# Reading a nanobody interface with a molybdopterin synthase subunit

The starting design is a 118-residue nanobody (VHH) with no reliably predicted position on its target, the bacterial molybdopterin synthase sulfur carrier subunit. All structures and binding outcomes here come from computation, and none has been measured.

Target sequence: MKIFLKYFSIYRDRFQKEEATRDYPSASSIKEIFLSHFQEGEDVEKFLKYTRFAVNAEFVPIETILNEGDELVFIPPVSGG

Starting nanobody: QVQLQESGGGLVQAGGSLRLSCAASAANFSTYIMGWYRQAPGKERAAAAAAADADIGLAADSVKGRFTISRDNAKNTVYLQMNSLKPEDTAVYYCAADYYYDPSKRYWGQGTQVTVSS

The predicted pose of the binder on its target:
């Protein structure tokens, strides 16, 4: 399953790119895809708690199952005003 | 507790442009993710664009390169610039606000009609 990824802010800086295309098993969830970006044993709790997700410009829960060709965006914590 | 009011809809010829505005009454506008959704006749409401903050704007594939979302946190306003309009863009356009810290809190405007004639 081909997924298009967009990276902003801390994720753009962490992965040193603005976008990527990756292959995942059919019926992969956002959570599985998100966690695949981190190394085993890495403390991801804050990322999981404070990251929101968009699929095809719609904000969706982390449990959402993706389809072939979907665009997934990791939305980092917004700055308080 | 958020009220949203869309404006800027109307009738336009194919190839034309419109700019939609959505004014929000919110105590902490910067903590809301703003979006534009549209519902064409006989279809389900679908996401068109979203702005997570002033620097993060997203557009659905069907409108990418033609529609640009922007937001002005100082004015509590989000905009949708629609260029190169097609008859297929005819829909009611809704502004939505999602509270960042509680995703169950979503607020909708009443919608504004956009009609694109050939």
């Amino acid at each position: 399953m081909k997924i298009f990824l967009k990276y902003f802010s801390i994720y753009r800086d962490r992965f040193q790119k603005e976008e990527a295309t990756r292959d995942y098993p059919s019926a992969s969830s956002i959570k599985e895809i998100f966690l695949s970006h981190f190394q085993e044993g890495e403390d991801v709790e804050k990322f999981l708690k404070y990251t929101r997700f968009a699929v095809n410009a719609e904000f969706v829960p982390i449990e959402t199952i993706l389809n072939e060709g979907d665009e997934l965006v990791f939305i980092p914590p917004v700055s308080g005003g | 507790q958020v009220q949203l009011q869309e404006s800027g809809g109307g009738l336009v010829q194919a190839g034309g442009s419109l700019r939609l505005s959505c004014a929000a009454s919110a105590a902490n506008f910067s903590t809301y993710i703003m979006g534009w959704y549209r519902q064409a006749p006989g279809k389900e409401r679908a996401a068109a664009a979203a702005a997570a903050d002033a620097d993060i704007g997203l557009a659905a594939d069907s409108v990418k390169g033609r529609f640009t979302i922007s937001r002005d946190n100082a004015k509590n306003t989000v905009y949708l610039q629609m260029n190169s309009l097609k008859p297929e863009d005819t829909a009611v356009y809704y502004c939505a606000a999602d509270y960042y810290y509680d995703p169950s809190k979503r607020y909708w405007g009443q919608g504004t009609q956009v009609t694109v004639s050939s």

Numbering runs sequentially along each chain, without an antibody scheme. Target residues are labelled as such, and all others belong to the nanobody. Each variant is built from and compared with the template, the best design so far.

## Variant 1: L58F

L58F, in CDR2, is predicted to be neutral. Where the leucine design has no settled pose, F58 is modelled against target F8, A54, A57, V73 and I75. This nonpolar patch suits an aromatic ring, but the fit brings no clear advantage, and the template keeps leucine.

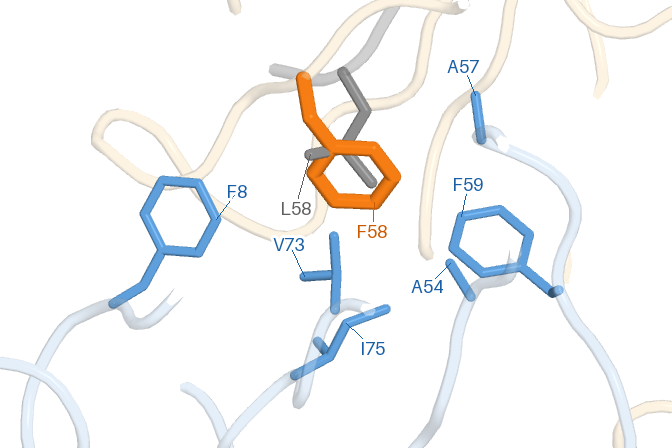
L58F beside target F8, A54, A57, F59, V73 and I75, with the old side chain gray, the new one orange and target residues blue. Throughout, dashed lines are the polar contacts of just the one model drawn; the text counts only contacts that most of the models share.

## Variant 2: P103D + R106L

P103D + R106L scores below the template. These CDR3 edits replace a rigid proline with an acid and remove a positive charge. Neither design docks convincingly, so contacts cannot explain the drop.

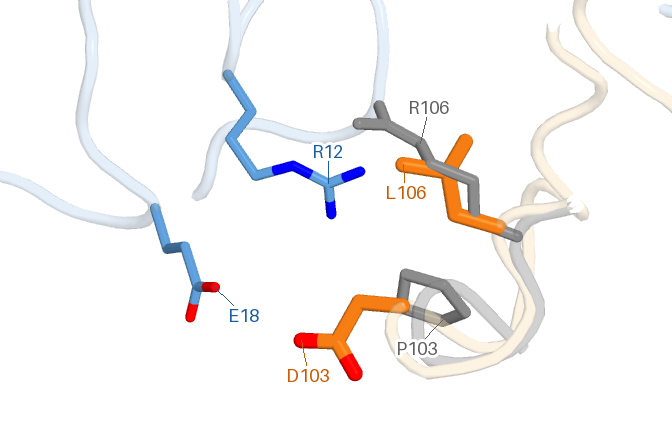
P103D + R106L near target R12 and E18, with the old binder overlaid on the new pose.

## Variant 3: I56L

I56L is predicted to be deleterious. It moves the branch of a CDR2 side chain one carbon outward without changing its size. The pose is uncertain before and after, leaving the cause open.

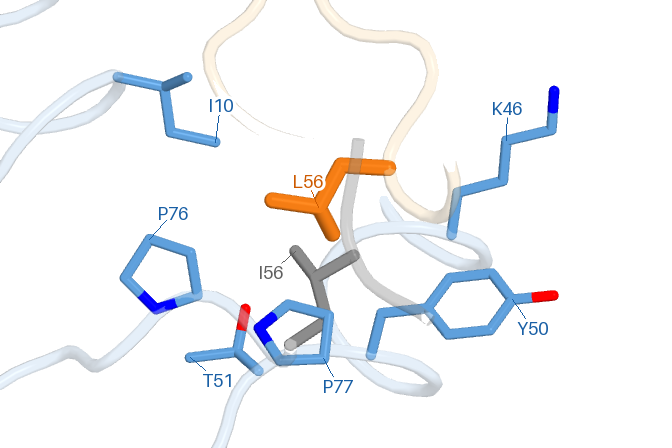
I56L near target I10, K46, Y50, T51, P76 and P77, with the old binder overlaid on the new pose.

## Variant 4: L58N + R106N

With L58N + R106N, the nanobody is expected to be a weaker binder. Neutral amides replace a hydrophobic group in CDR2 and a charge in CDR3. There is still no dependable pose from which to judge either edit.

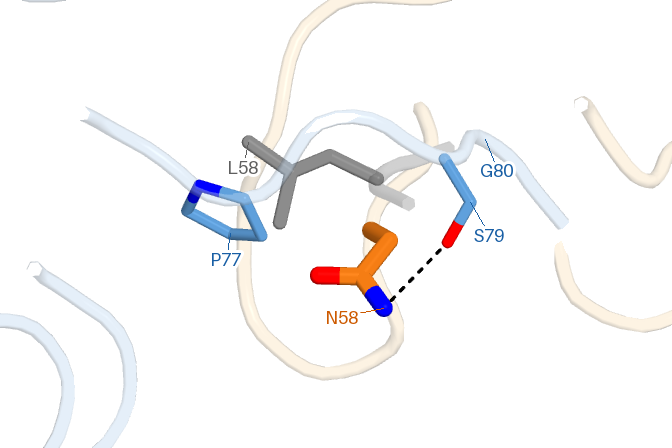
L58N near target P77, S79 and G80, with the old binder overlaid on the new pose.

## Variant 5: I33V + A52Y

I33V + A52Y ranks lower. It shortens a CDR1 side chain and adds a large ring to CDR2. The complex remains unresolved, so neither lost packing nor crowding can be established.

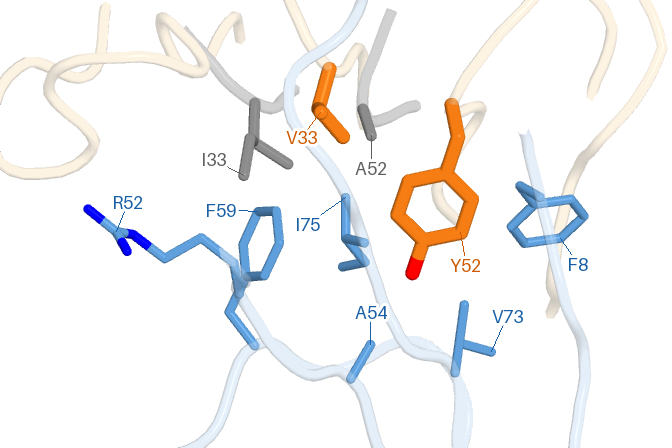
I33V + A52Y with target F8, R52, A54, F59, V73 and I75.

## Variant 6: L58N + Y99F

L58N + Y99F is expected to reduce affinity. CDR2 gains an amide and CDR3 loses a hydroxyl, again without a reliable pose. Both variants carrying N58 fall behind, which hints at a preference for hydrophobic character there, although each has another edit.

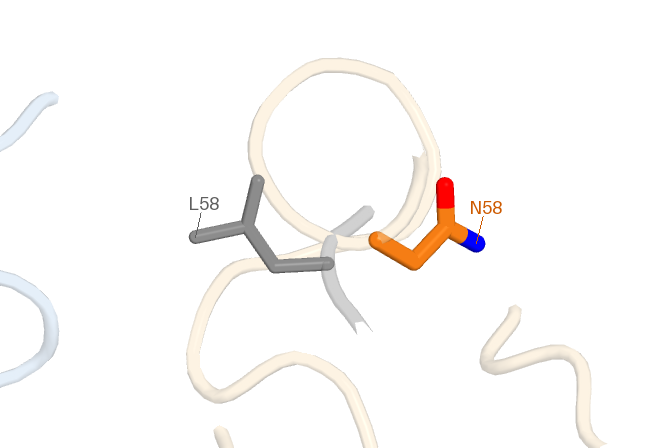
L58N with the old binder overlaid on the new pose and no target residue close enough to draw.

## Variant 7: I33L

I33L, in CDR1, is expected to give a much stronger binder. The previously unplaced nanobody now docks with L33 against target R52 and F59.

Leucine and isoleucine are isomers, so shape is the likely cause. Branching farther from the backbone may let leucine fit against both the phenyl ring and the arginine's hydrocarbon stem. This variant becomes the template.

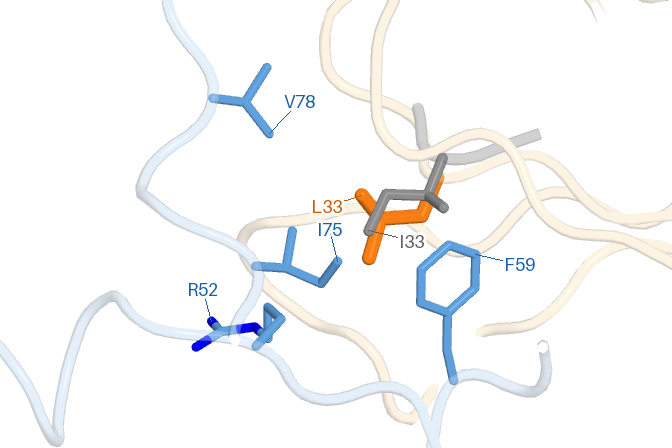
I33L with target R52, F59, I75 and V78.

## Variant 8: G57K + P103Y

G57K + P103Y ranks higher, and both edits enter the template. Position 57, in CDR2, makes no lasting target contact as glycine or lysine. In CDR3, Y103 lies against target R52, as proline did.

An aromatic ring can offer arginine a broader surface, while replacing glycine restricts the backbone. Either could help, and the pair does not separate them.

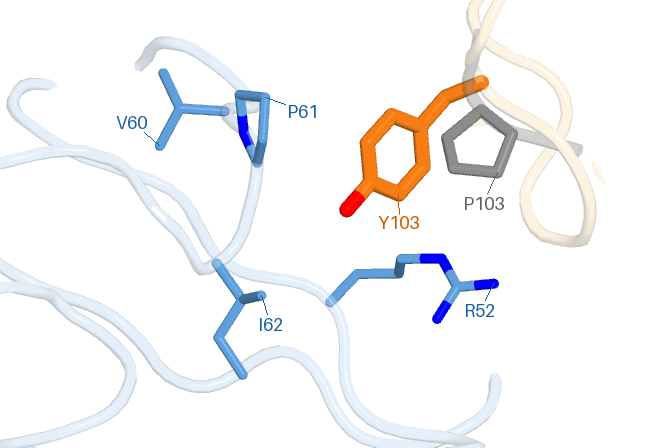
P103Y with target R52, V60, P61 and I62.

## Variant 9: L58Y + Y101D

L58Y + Y101D is predicted to be deleterious. Y58 keeps leucine's contacts with target F8, A57 and V73 and adds a hydrogen bond to the target A57 backbone. In CDR3, D101 forms a salt bridge with target R52, which tyrosine only grazed.

Packing also grows elsewhere, so the contacts do not explain the loss. One possibility is that the new polar bonds fail to repay the cost of shedding water.

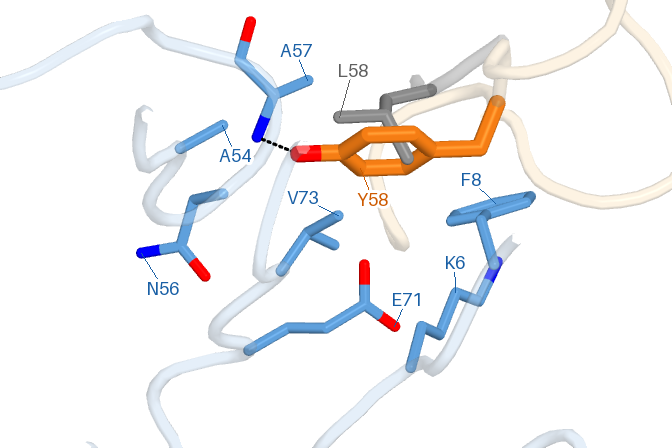
L58Y with target K6, F8, A54, N56, A57, E71 and V73.

## Variant 10: L58F + Y100W

L58F + Y100W scores level with the template and is not kept. F58 adds target A54 to leucine's partners. In CDR3, W100 retains the backbone hydrogen bond to target R52 and packing with target R52 and P77. It loses tyrosine's hydrogen bond to the target Y50 backbone and its contacts with target P76 and V78. Gains and losses may cancel, or both edits may matter little.

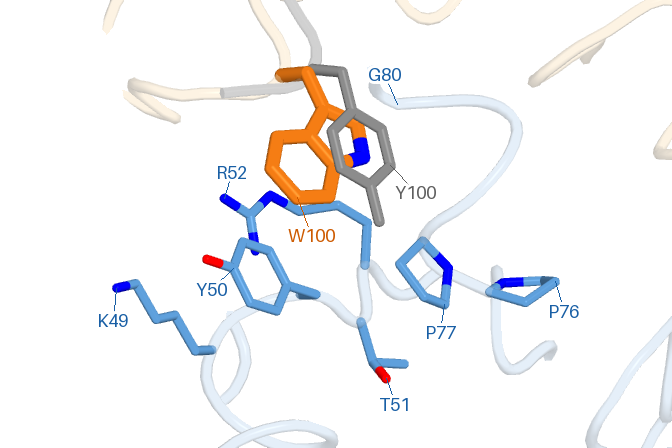
Y100W with target K49, Y50, T51, R52, P76, P77 and G80.

## Variant 11: S30I + Y103R

S30I + Y103R is expected to reduce affinity. Position 30, in CDR1, only brushes the target near its V78 with either side chain. R103 leaves tyrosine's partner, target R52, for target P61. Meanwhile Y37 and R106 lose contact with target E58, and A52 with target F59.

Placing a positive charge near the target's arginine may unsettle this region, though S30I could also contribute.

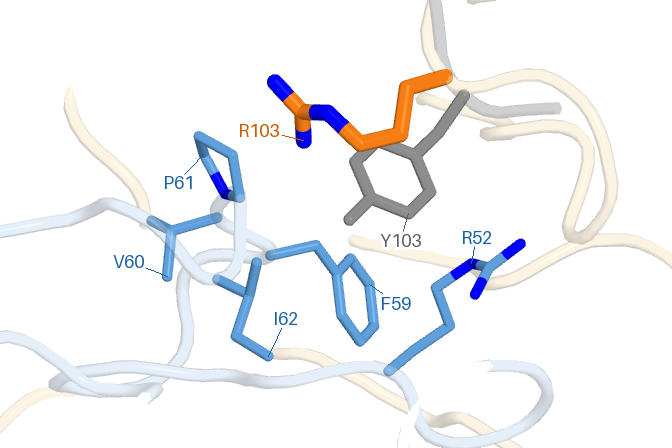
Y103R with target R52, F59, V60, P61 and I62.

## Variant 12: L33I + Y100W

L33I + Y100W ranks lower. I33 still meets target R52 and F59. W100 adds contact with target I75 but lacks the hydrogen bond to target Y50, and the CDR2 alanines A50 and A52 lose packing.

Since Y100W is tolerated in variant 10 and I33L alone helps greatly, the reversal at 33 is the likelier cause. Touching the same residues need not mean fitting them equally well.

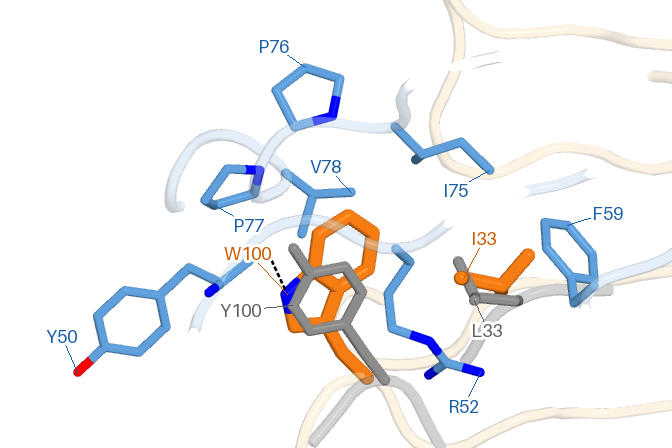
L33I + Y100W with target Y50, R52, F59, I75, P76, P77 and V78.

## Variant 13: N28H

N28H is predicted to be neutral. Neither side chain at this CDR1 position engages the target consistently, which probably explains the tolerance. Y100 gains packing with target Y50 to no evident benefit, and the template stands.

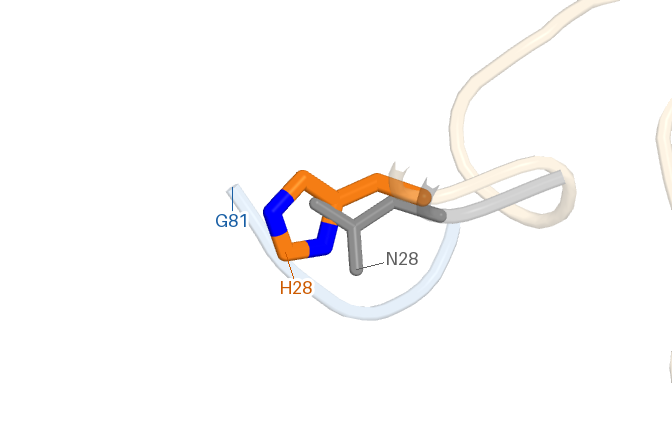
N28H near target G81.

## Variant 14: Y100W + R106I

A weaker binder is expected from Y100W + R106I. W100 again lacks the hydrogen bond to target Y50. R106 forms a salt bridge with target E58 and a hydrogen bond to the target F59 backbone, whereas I106 makes no stable contact. Losing these polar links plausibly accounts for the drop, though the arginine edit is not tested alone.

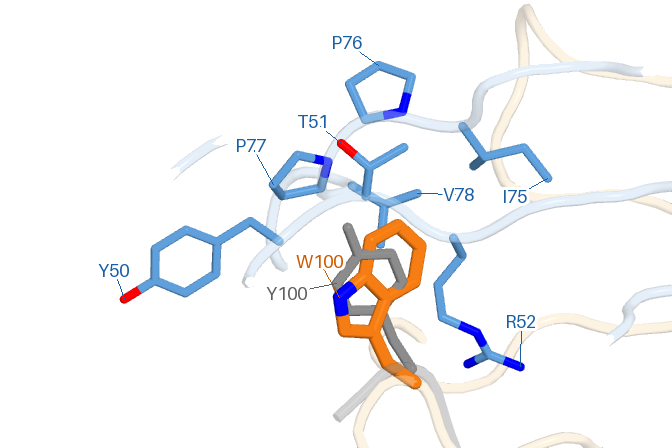
Y100W with target Y50, T51, R52, I75, P76, P77 and V78.

## Variant 15: M34P + A54P

M34P + A54P scores above the template and replaces it. Position 34, in CDR1, only skims target F59 before and after, while position 54, in CDR2, has no persistent contact. Target F59 gains D98 as a neighbour and loses A52.

These shifts do little to explain the gain. Proline restricts backbone motion, so one or both edits may hold the loops in a useful shape.

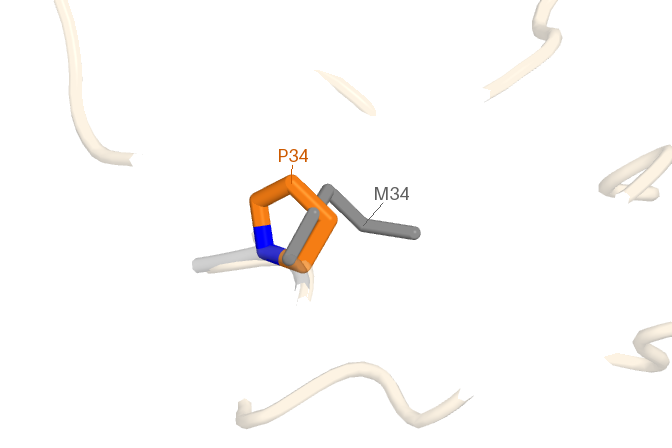
M34P, with no target residue close enough to draw.

## Variant 16: D98T + Y100I

The CDR3 pair D98T + Y100I is predicted to be deleterious. T98 rests against target F59, as aspartate did. I100 keeps its backbone hydrogen bond to target R52 but loses tyrosine's packing there and its hydrogen bonds to the target Y50 and P76 backbones. L33 and Y99 also lose contact with target R52.

A short aliphatic side chain probably cannot replace tyrosine's ring and reach, although D98T may share responsibility.

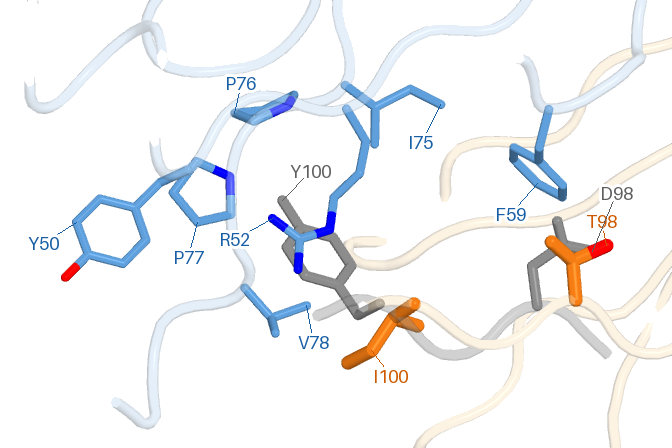
D98T + Y100I with target Y50, R52, F59, I75, P76, P77 and V78.

## Variant 17: D98Y + Y99F

D98Y + Y99F scores below the template. Y98 preserves the contact with target F59, and Y37 gains a hydrogen bond to target E58. F99, however, loses the backbone hydrogen bond from Y99 to target R52. The missing hydroxyl does not form that bond, so any effect on it would be indirect, perhaps through loop shape.

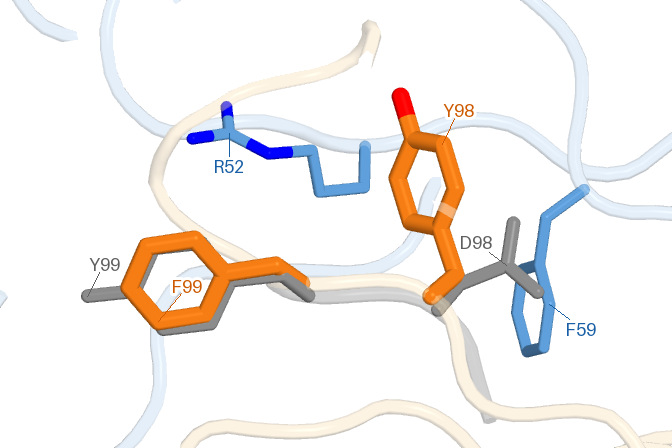
D98Y + Y99F with target R52 and F59.

## Variant 18: D98Y + Y103P

For D98Y + Y103P, affinity is expected to stay about the same, so the template is retained. Y98 again meets target F59. P103 keeps tyrosine's contact with target R52 but not with target P61.

Y99 loses its backbone hydrogen bond here too, so that loss alone seems insufficient to explain variant 17. Tyrosine at 103 also appears dispensable, at least alongside Y98.

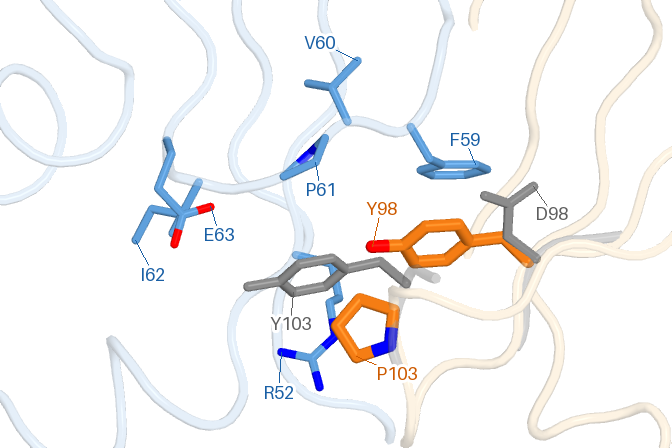
D98Y + Y103P with target R52, F59, V60, P61, I62 and E63.

## Variant 19: D53N + Y101V

D53N + Y101V ranks lower. In CDR2, D53 is only marginally in contact with target V78, while N53 hydrogen-bonds to the target P76 backbone. Position 101 grazes target R52 with either side chain. Elsewhere, L33 and Y99 lose target R52, and A50 loses target A57. The new bond may come at the expense of the wider fit.

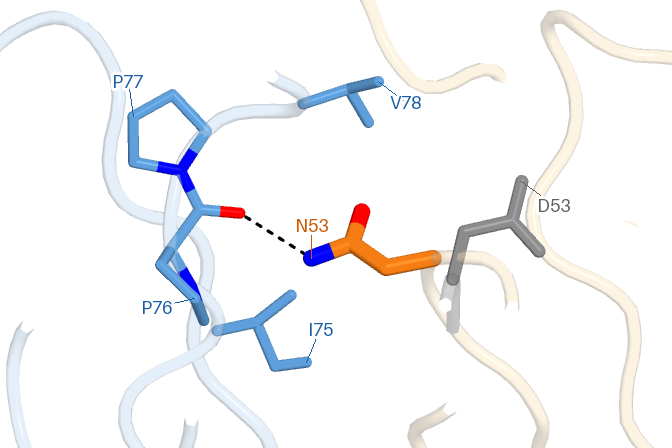
D53N with target I75, P76, P77 and V78.

## The resulting design

The best design overall is variant 15, carrying I33L + M34P + A54P + G57K + P103Y. It ranks far higher than the start and has a confidently predicted interface.

Final nanobody: QVQLQESGGGLVQAGGSLRLSCAASAANFSTYLPGWYRQAPGKERAAAAAAADPDIKLAADSVKGRFTISRDNAKNTVYLQMNSLKPEDTAVYYCAADYYYDYSKRYWGQGTQVTVSS

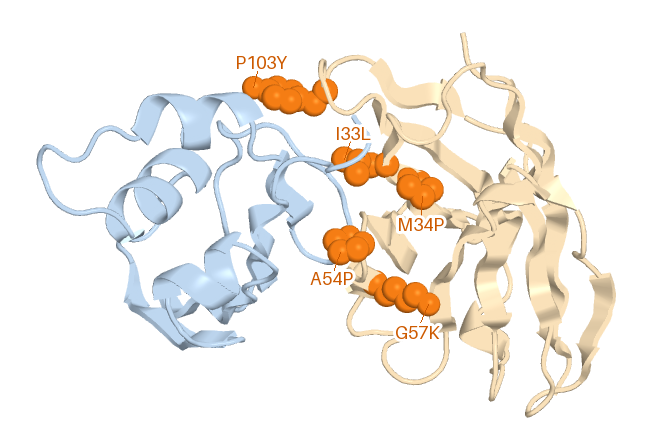
The final complex, with the target pale blue, the binder pale orange and side chains that differ from the start as orange spheres.

## What this target wants from a binder

The predictions favor close packing around target R52 and F59. Leucine at 33 has the clearest support, being the only edit that helps on its own. Tyrosine suits 100, where it lies against target R52 and hydrogen-bonds to the target backbone, though tryptophan can be tolerated. D98, Y99 and Y103 complete this region, with 98 and 103 accepting some variation.

The nonpolar patch of target F8, A57, V73 and I75 is covered by hydrophobic I56 and L58 and small A50 and A52. Phenylalanine at 58 offers no predicted advantage. Target E58 meets framework Y37 and A47 and appears to favor arginine at 106, while framework K64 pairs with target E71 despite lying near target K6. The prolines at 34 and 54 are favored as a pair, possibly for loop shape.

The predictions argue against isoleucine at 33. Less firmly, because the edits come in pairs, they disfavor asparagine at 58, isoleucine at 100, arginine at 103, and replacing Y99, Y101 or R106. An added hydrogen bond or salt bridge is not enough by itself to raise predicted affinity.